# Mutations in a nanobody designed against a LysR family regulator

Target sequence: MPPIDWSHLRYILAVARGGGYAGAGRRLNVDPTVVRRRIRAIESALCFKLFQRALDGRLHPTKACEEVISRAEIVEAQISCLSATVKGLDAQ

Starting nanobody (VHH) sequence: DVQLVESGGGLVQPGGSLRLSCAASESDFSSYSMAWYRQGPGEQRELVAVISSSGLADYADSVKGRFTISRDNAKNMVYLLMSNLRPEDTAVYYCNRGDYQPWGQGTQVTVSS

Predicted structure:
Amino acid sequence: MPPIDWSHLRYILAVARGGGYAGAGRRLNVDPTVVRRRIRAIESALCFKLFQRALDGRLHPTKACEEVISRAEIVEAQISCLSATVKGLDAQ
Amino acid sequence: DVQLVESGGGLVQPGGSLRLSCAASESDFSSYSMAWYRQGPGEQRELVAVISSSGLADYADSVKGRFTISRDNAKNMVYLLMSNLRPEDTAVYYCNRGDYQPWGQGTQVTVSS
Repeated sequence: MPPIDWSHLRYILAVARGGGYAGAGRRLNVDPTVVRRRIRAIESALCFKLFQRALDGRLHPTKACEEVISRAEIVEAQISCLSATVKGLDAQ
Repeated sequence: DVQLVESGGGLVQPGGSLRLSCAASESDFSSYSMAWYRQGPGEQRELVAVISSSGLADYADSVKGRFTISRDNAKNMVYLLMSNLRPEDTAVYYCNRGDYQPWGQGTQVTVSS
């Protein structure tokens, strides 16, 4: 499997924050069925589950996924900063 | 709508300390990383510190060992404890959610003799 990249992490974060594929789809402006396929592909490549359905019908991160989420959030902050830096370079 | 208010900046002597505060008004604060950024005169904005939703922290090399980021999810607060301040730490400091683009006014920190 190729290394996990930011596009994988974006989908993982969106599902965690949205509580499911529909919520993630709204956050990413992507159809929920695309979100589900992407998550299932990532889970298959990693050989472990990222999410599990709770009694309230929402998806919750597995224990393994919680560690992934923490690291992904740090990457996200760096990406946000880089975007602002690049815009400043164009303005020079 | 996310509103972020930075406070706690001021004028301090080299070697001094300050504690910056960031109050967030959003309902799902605990699901996101929070970060402190800074921008000095004529410089690009840089990431100073980030704290994950679970409390995992990371720092820019220039501040590692001197600054500490922390969060209080019950109060929707993020803090930056700055110790052993240097003149090069002079900047406007901004708090932001790690995935959010609109910036607040920031809080000015000036380190000068």

The target was a LysR family transcriptional regulator from Burkholderiaceae, possibly a single domain of it. The site comprised a helical stretch around target S70 to T85, together with R17 and R27. The nanobody's CDR2 lay along target S70 to I74, CDR1 met R17, R27 and E73, CDR3 faced E76 and S80, and the framework covered A77 to T85. Numbering is sequential along each chain, with no antibody scheme applied.

Every structure and binding outcome described here was computed, and none was measured. Each round mutated the best design so far, called the template, and was judged against it.

## The loops around target E73

Round 1 changed Y to K at position 32 in CDR1 and S to L at position 53 in CDR2, giving a far poorer predicted binder. Binder Y32 had rested against target R17 and hydrogen bonded to R27, while S53 had hydrogen bonded to E73. Lysine may have been repelled by the arginines, and leucine lacks serine's hydroxyl, but no reliable pose emerged to distinguish these possibilities.

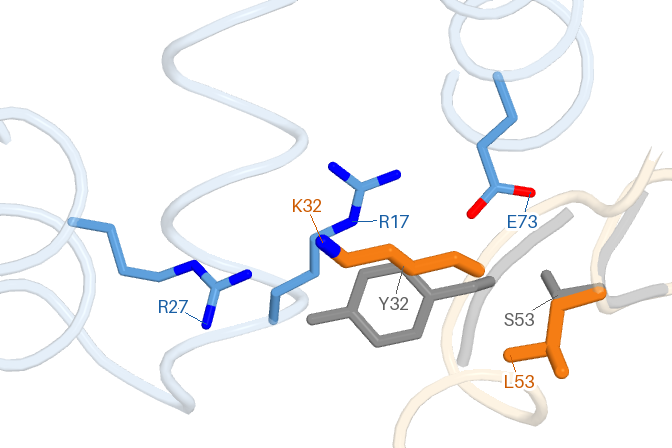
Y to K at position 32 and S to L at position 53 near target R17, R27 and E73, with old side chains gray, new ones orange and target residues blue. Each close-up shows one of several predicted models, with close polar atoms joined by dashes; only those that persist from model to model count as bonds in the text.

In round 2, S to E at position 53 and G to S at position 98 in CDR3 were predicted to diminish binding greatly. The backbone of binder G98 had hydrogen bonded to target S80. The variant could not be placed confidently. Charge repulsion between binder E53 and target E73 was a plausible cause, although neither mutation was tested alone.

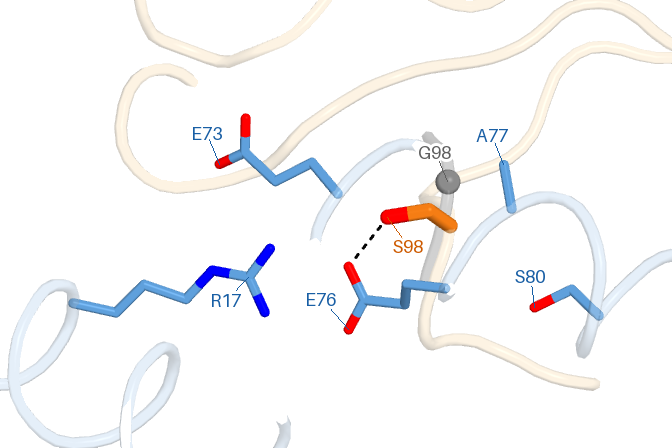
G to S at position 98, with target E76, A77 and S80.

Round 3 paired S to N at position 53 with G to E at position 98, and the modelled interface deteriorated sharply, leaving no dependable pose. Asparagine might not reproduce serine's short reach to target E73, and glutamate would add negative charge near target E76. Either could have been responsible.

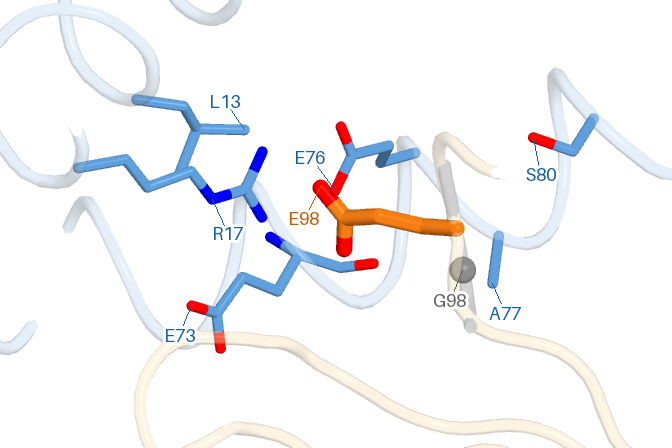
G to E at position 98, laid onto the earlier pose near target E73, E76 and S80.

Round 4 changed S to G at position 33 in CDR1 and produced a better predicted binder. Serine had packed against target E73 and hydrogen bonded to its backbone, whereas glycine only grazed E73 and R17. Binder S52 gained a hydrogen bond to target S70, although the framework lost the bond from R45 to target T85 and the packing of L47 on C81. Removing the side chain perhaps let the loops settle more favorably against the helix. This variant became the template.

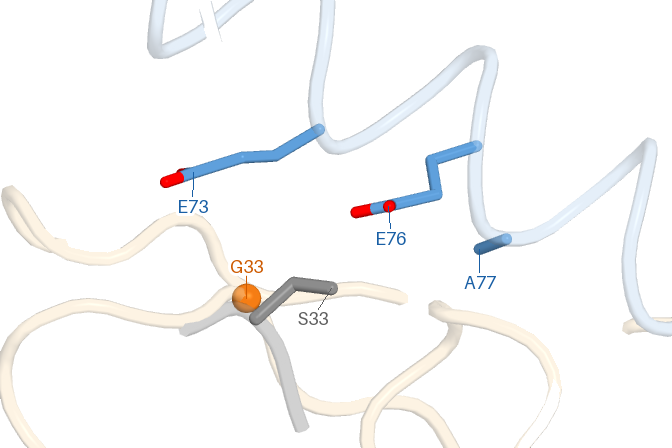
S to G at position 33, with target E73, E76 and A77.

In round 5, S to V at position 53 was expected to hurt. Valine kept the backbone hydrogen bond to target E73 but lost the side-chain one, suggesting that serine's hydroxyl was useful beside this carboxylate. Binder G33 gained a backbone bond to E73, while L56 lost its packing on target I74. Serine was retained.

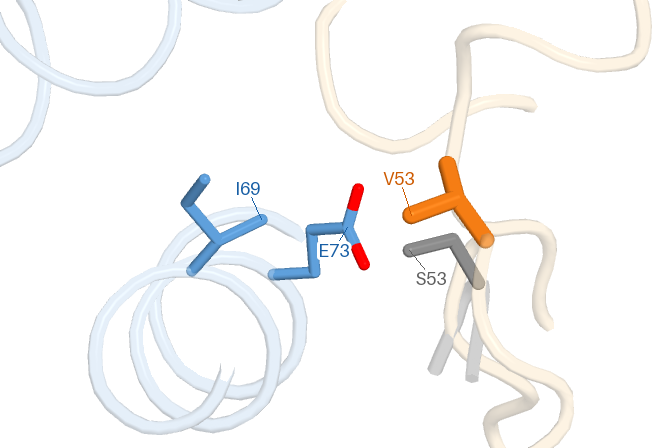
S to V at position 53, with target I69 and E73.

## Loop positions facing target R17, I74 and E76

Round 6, G to R at position 98, was predicted to be very harmful. In the template, glycine made only light contact with target E76, A77 and S80. Arginine might have paired with E76, but no convincing pose was found. Its long side chain may have been too large for a spot so near the helix.

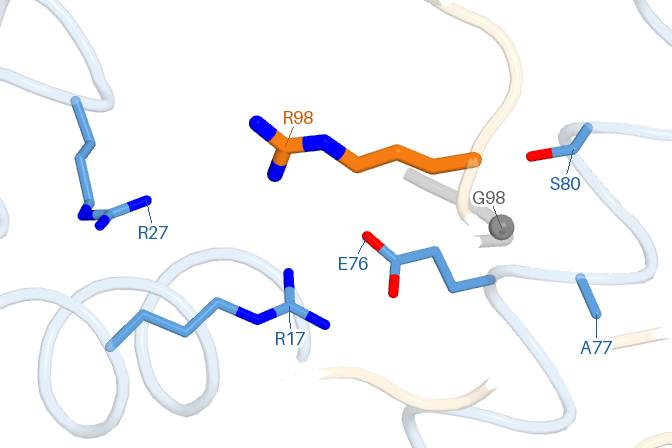
G to R at position 98, with target R17, E76, A77 and S80.

The modelled interface also deteriorated severely in round 7, which combined V to T at position 50 in CDR2 with S to P at position 53. Binder V50 had packed on target I74 and A77, a nonpolar patch that threonine's hydroxyl would probably suit less well. Proline has neither a hydroxyl nor a backbone NH to offer target E73. The pose was uncertain, and the two effects could not be separated.

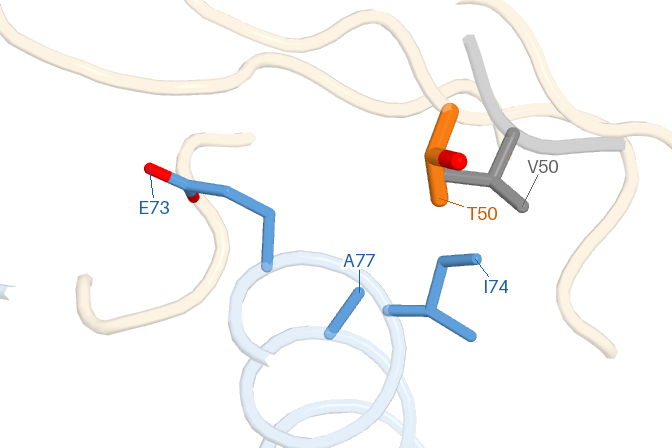
V to T at position 50, with target E73, I74 and A77.

Round 8 changed Y to L at position 32, yielding a poorer predicted binder. Both side chains packed on target R17, so the contacts did not explain the difference. A flat aromatic ring may simply have complemented arginine better than branched leucine did.

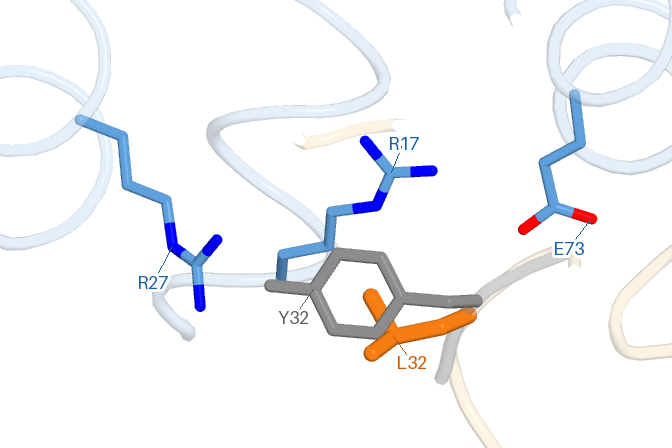
Y to L at position 32, with target R17, R27 and E73.

In round 9, G to D at position 33 and D to K at position 99 in CDR3 were together expected to hurt badly. Binder D99 had packed on target E76, so lysine looked electrostatically reasonable. However, aspartate at position 33 put both bulk and negative charge near target E73. With no trustworthy pose, blame could not be assigned.

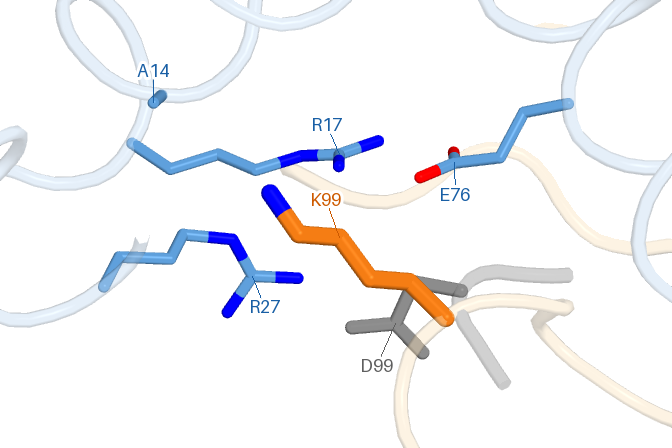
D to K at position 99, laid onto the earlier pose near target R17, R27 and E76.

## CDR2 beside target S70

Round 10 changed S to D at position 52, which was predicted to diminish binding sharply. Serine had both packed on target S70 and hydrogen bonded to it, whereas the aspartate variant had no reliable placement. A larger, charged group may have fitted poorly into this close contact, especially near target E73.

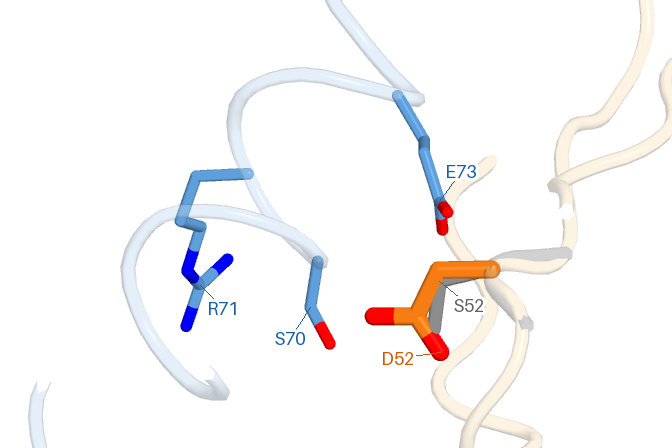
S to D at position 52, laid onto the earlier pose near target S70, R71 and E73.

Round 11, S to Q at position 52, likewise gave a much poorer predicted binder with an uncertain pose. Glutamine is neutral and can hydrogen bond, so charge alone could not account for both results. The small size of serine probably mattered next to target S70.

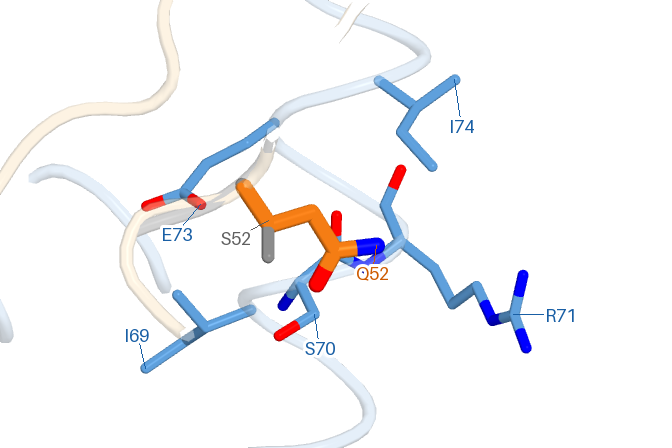
S to Q at position 52, laid onto the earlier pose near target S70, E73 and I74.

In round 12, V to T at position 50 with S to E at position 52 was predicted to be highly harmful. No confident pose replaced the template's contacts with target S70, I74 and A77. The result fitted a need for a small residue at position 52, but left the effect of threonine unresolved.

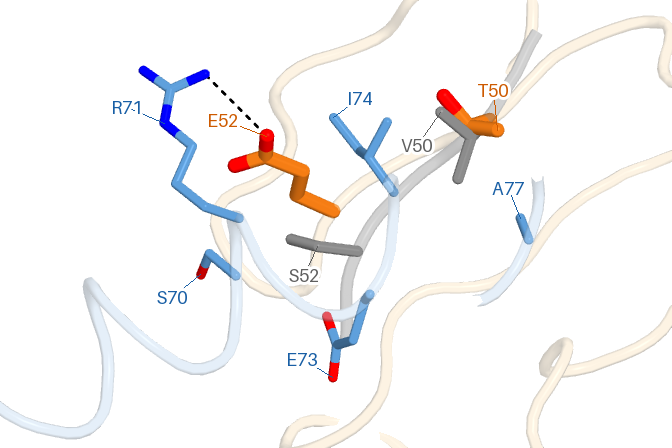
V to T at position 50 and S to E at position 52, with target S70, E73, I74 and A77.

## CDR3 and CDR2 along the helix

Round 13 changed Y to V at position 100 in CDR3 and was predicted to be harmless, ranking about level with the template. Tyrosine had packed on target S83, while valine made no consistent target contact. That peripheral packing apparently contributed little. The template kept its tyrosine.

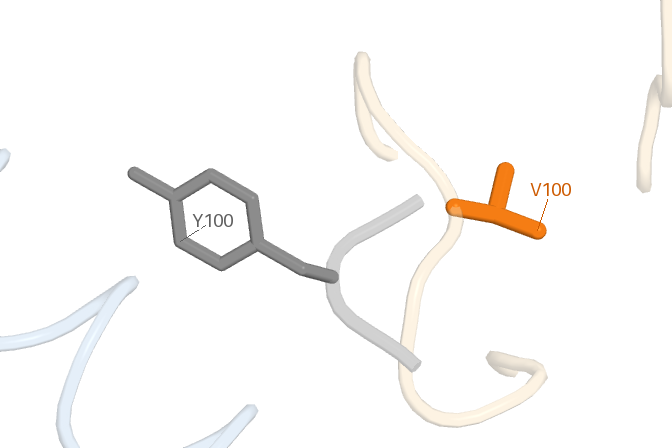
Y to V at position 100, with the old binder laid onto the new pose and no target residue near enough to draw.

Round 14 combined S to K at position 53 with L to D at position 56 in CDR2, and the modelled interface deteriorated. Lysine formed a salt bridge with target E66, packed on I69 and E73, and kept the backbone bond to E73, but serine's side-chain bond was gone. Binder G33 also gained a backbone bond to E73. Aspartate touched and hydrogen bonded to target S70, but gave up leucine's packing on R71 and I74. The new polar contacts apparently did not repay the losses, and the template stood.

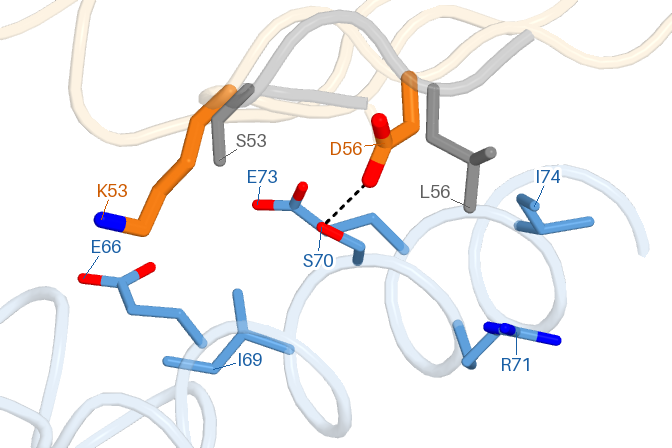
S to K at position 53 and L to D at position 56, with target E66, S70, E73 and I74.

In round 15, D to Y at position 58 in CDR2 and G to T at position 98 were predicted to boost binding. Tyrosine packed on target I74, as aspartate had, but offered a more hydrophobic surface. Where glycine had made little contact, threonine hydrogen bonded to target E76, packed on E76 and A77, and formed a backbone bond to S80. Its compact, polar side chain seemed well matched to this spot, although neither mutation could be credited separately. Binder G33 gained a backbone bond to target E73, while V50 lost its packing on A77, and L56 on R71 and I74. Both mutations entered the template.

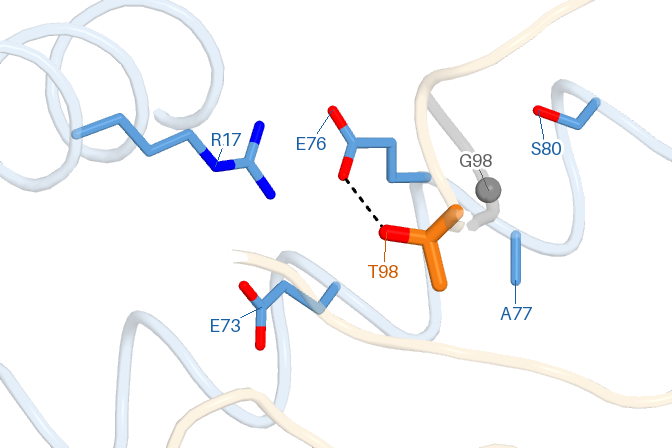
G to T at position 98, with target E76, A77 and S80.

Round 16 changed G to R at position 33 and D to Y at position 99, producing a far poorer predicted binder with no dependable pose. Tyrosine removed a like charge beside target E76, but arginine added bulk where the G33 backbone had bonded to target E73. Crowding there would fit rounds 4 and 9, though position 99 may also have contributed.

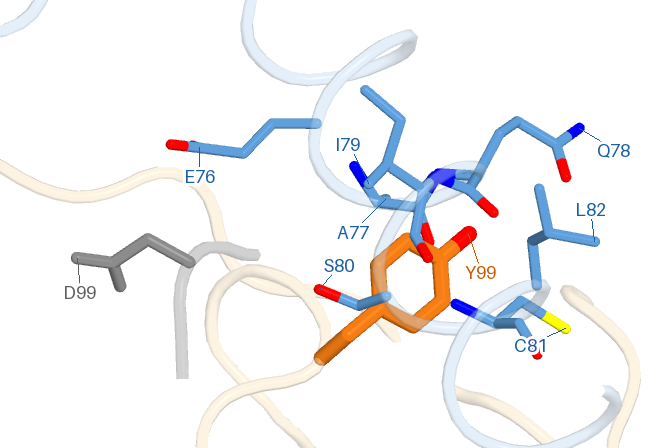
D to Y at position 99, laid onto the earlier pose near target E76, A77 and S80.

In round 17, V to G at position 50 and S to F at position 52 were expected to hurt greatly. Glycine removed the side chain that packed on target I74, and phenylalanine put a large ring where serine had bonded to S70. The variant could not be positioned confidently, and either mutation might have been the cause.

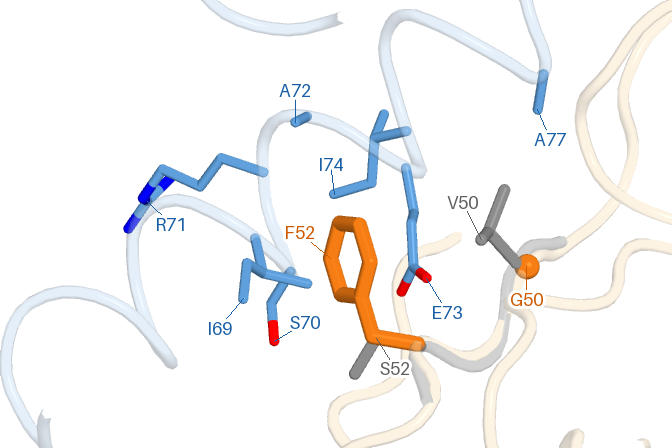
V to G at position 50 and S to F at position 52, laid onto the earlier pose near target S70, E73 and I74.

## The interface as a whole

The best design came from round 15 and carried S to G at position 33, D to Y at position 58 and G to T at position 98. It was a far better predicted binder than the starting nanobody, with a moderately confident interface.

Final sequence: DVQLVESGGGLVQPGGSLRLSCAASESDFSSYGMAWYRQGPGEQRELVAVISSSGLAYYADSVKGRFTISRDNAKNMVYLLMSNLRPEDTAVYYCNRTDYQPWGQGTQVTVSS

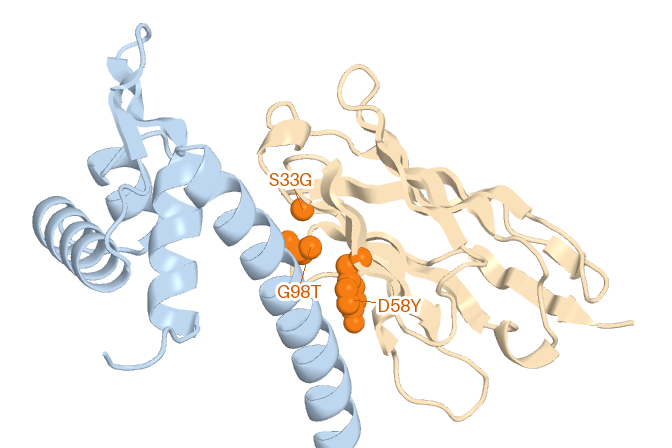
The final complex, with the target pale blue, the binder pale orange and side chains that differ from the start as orange spheres.

The predictions favored small residues where the binder loops met the helix: glycine at position 33 and serine at 53 against target E73, and serine at 52 against S70. Around this polar center, they favored aromatic Y32 on target R17 and R27, and the combination of Y58 on I74 with compact T98 bonding to E76 and S80. Binder V50 added nonpolar packing on target I74, while S54 and L56 met S70. Binder D28 formed a salt bridge with target R27, and framework residues Y37, Q44, L47 and W103 covered A77 to T85, but these were never varied. Position 100 appeared tolerant, and D99 was only ever changed together with position 33.

The predictions argued against enlarging position 52, losing the hydroxyl at 53, replacing the ring at 32 or placing a long, charged side chain at 98. Charged residues at 33 also fared poorly, though only in paired mutations. Overall, they favored a close fit with short hydrogen bonds over long side chains reaching for the target's charges.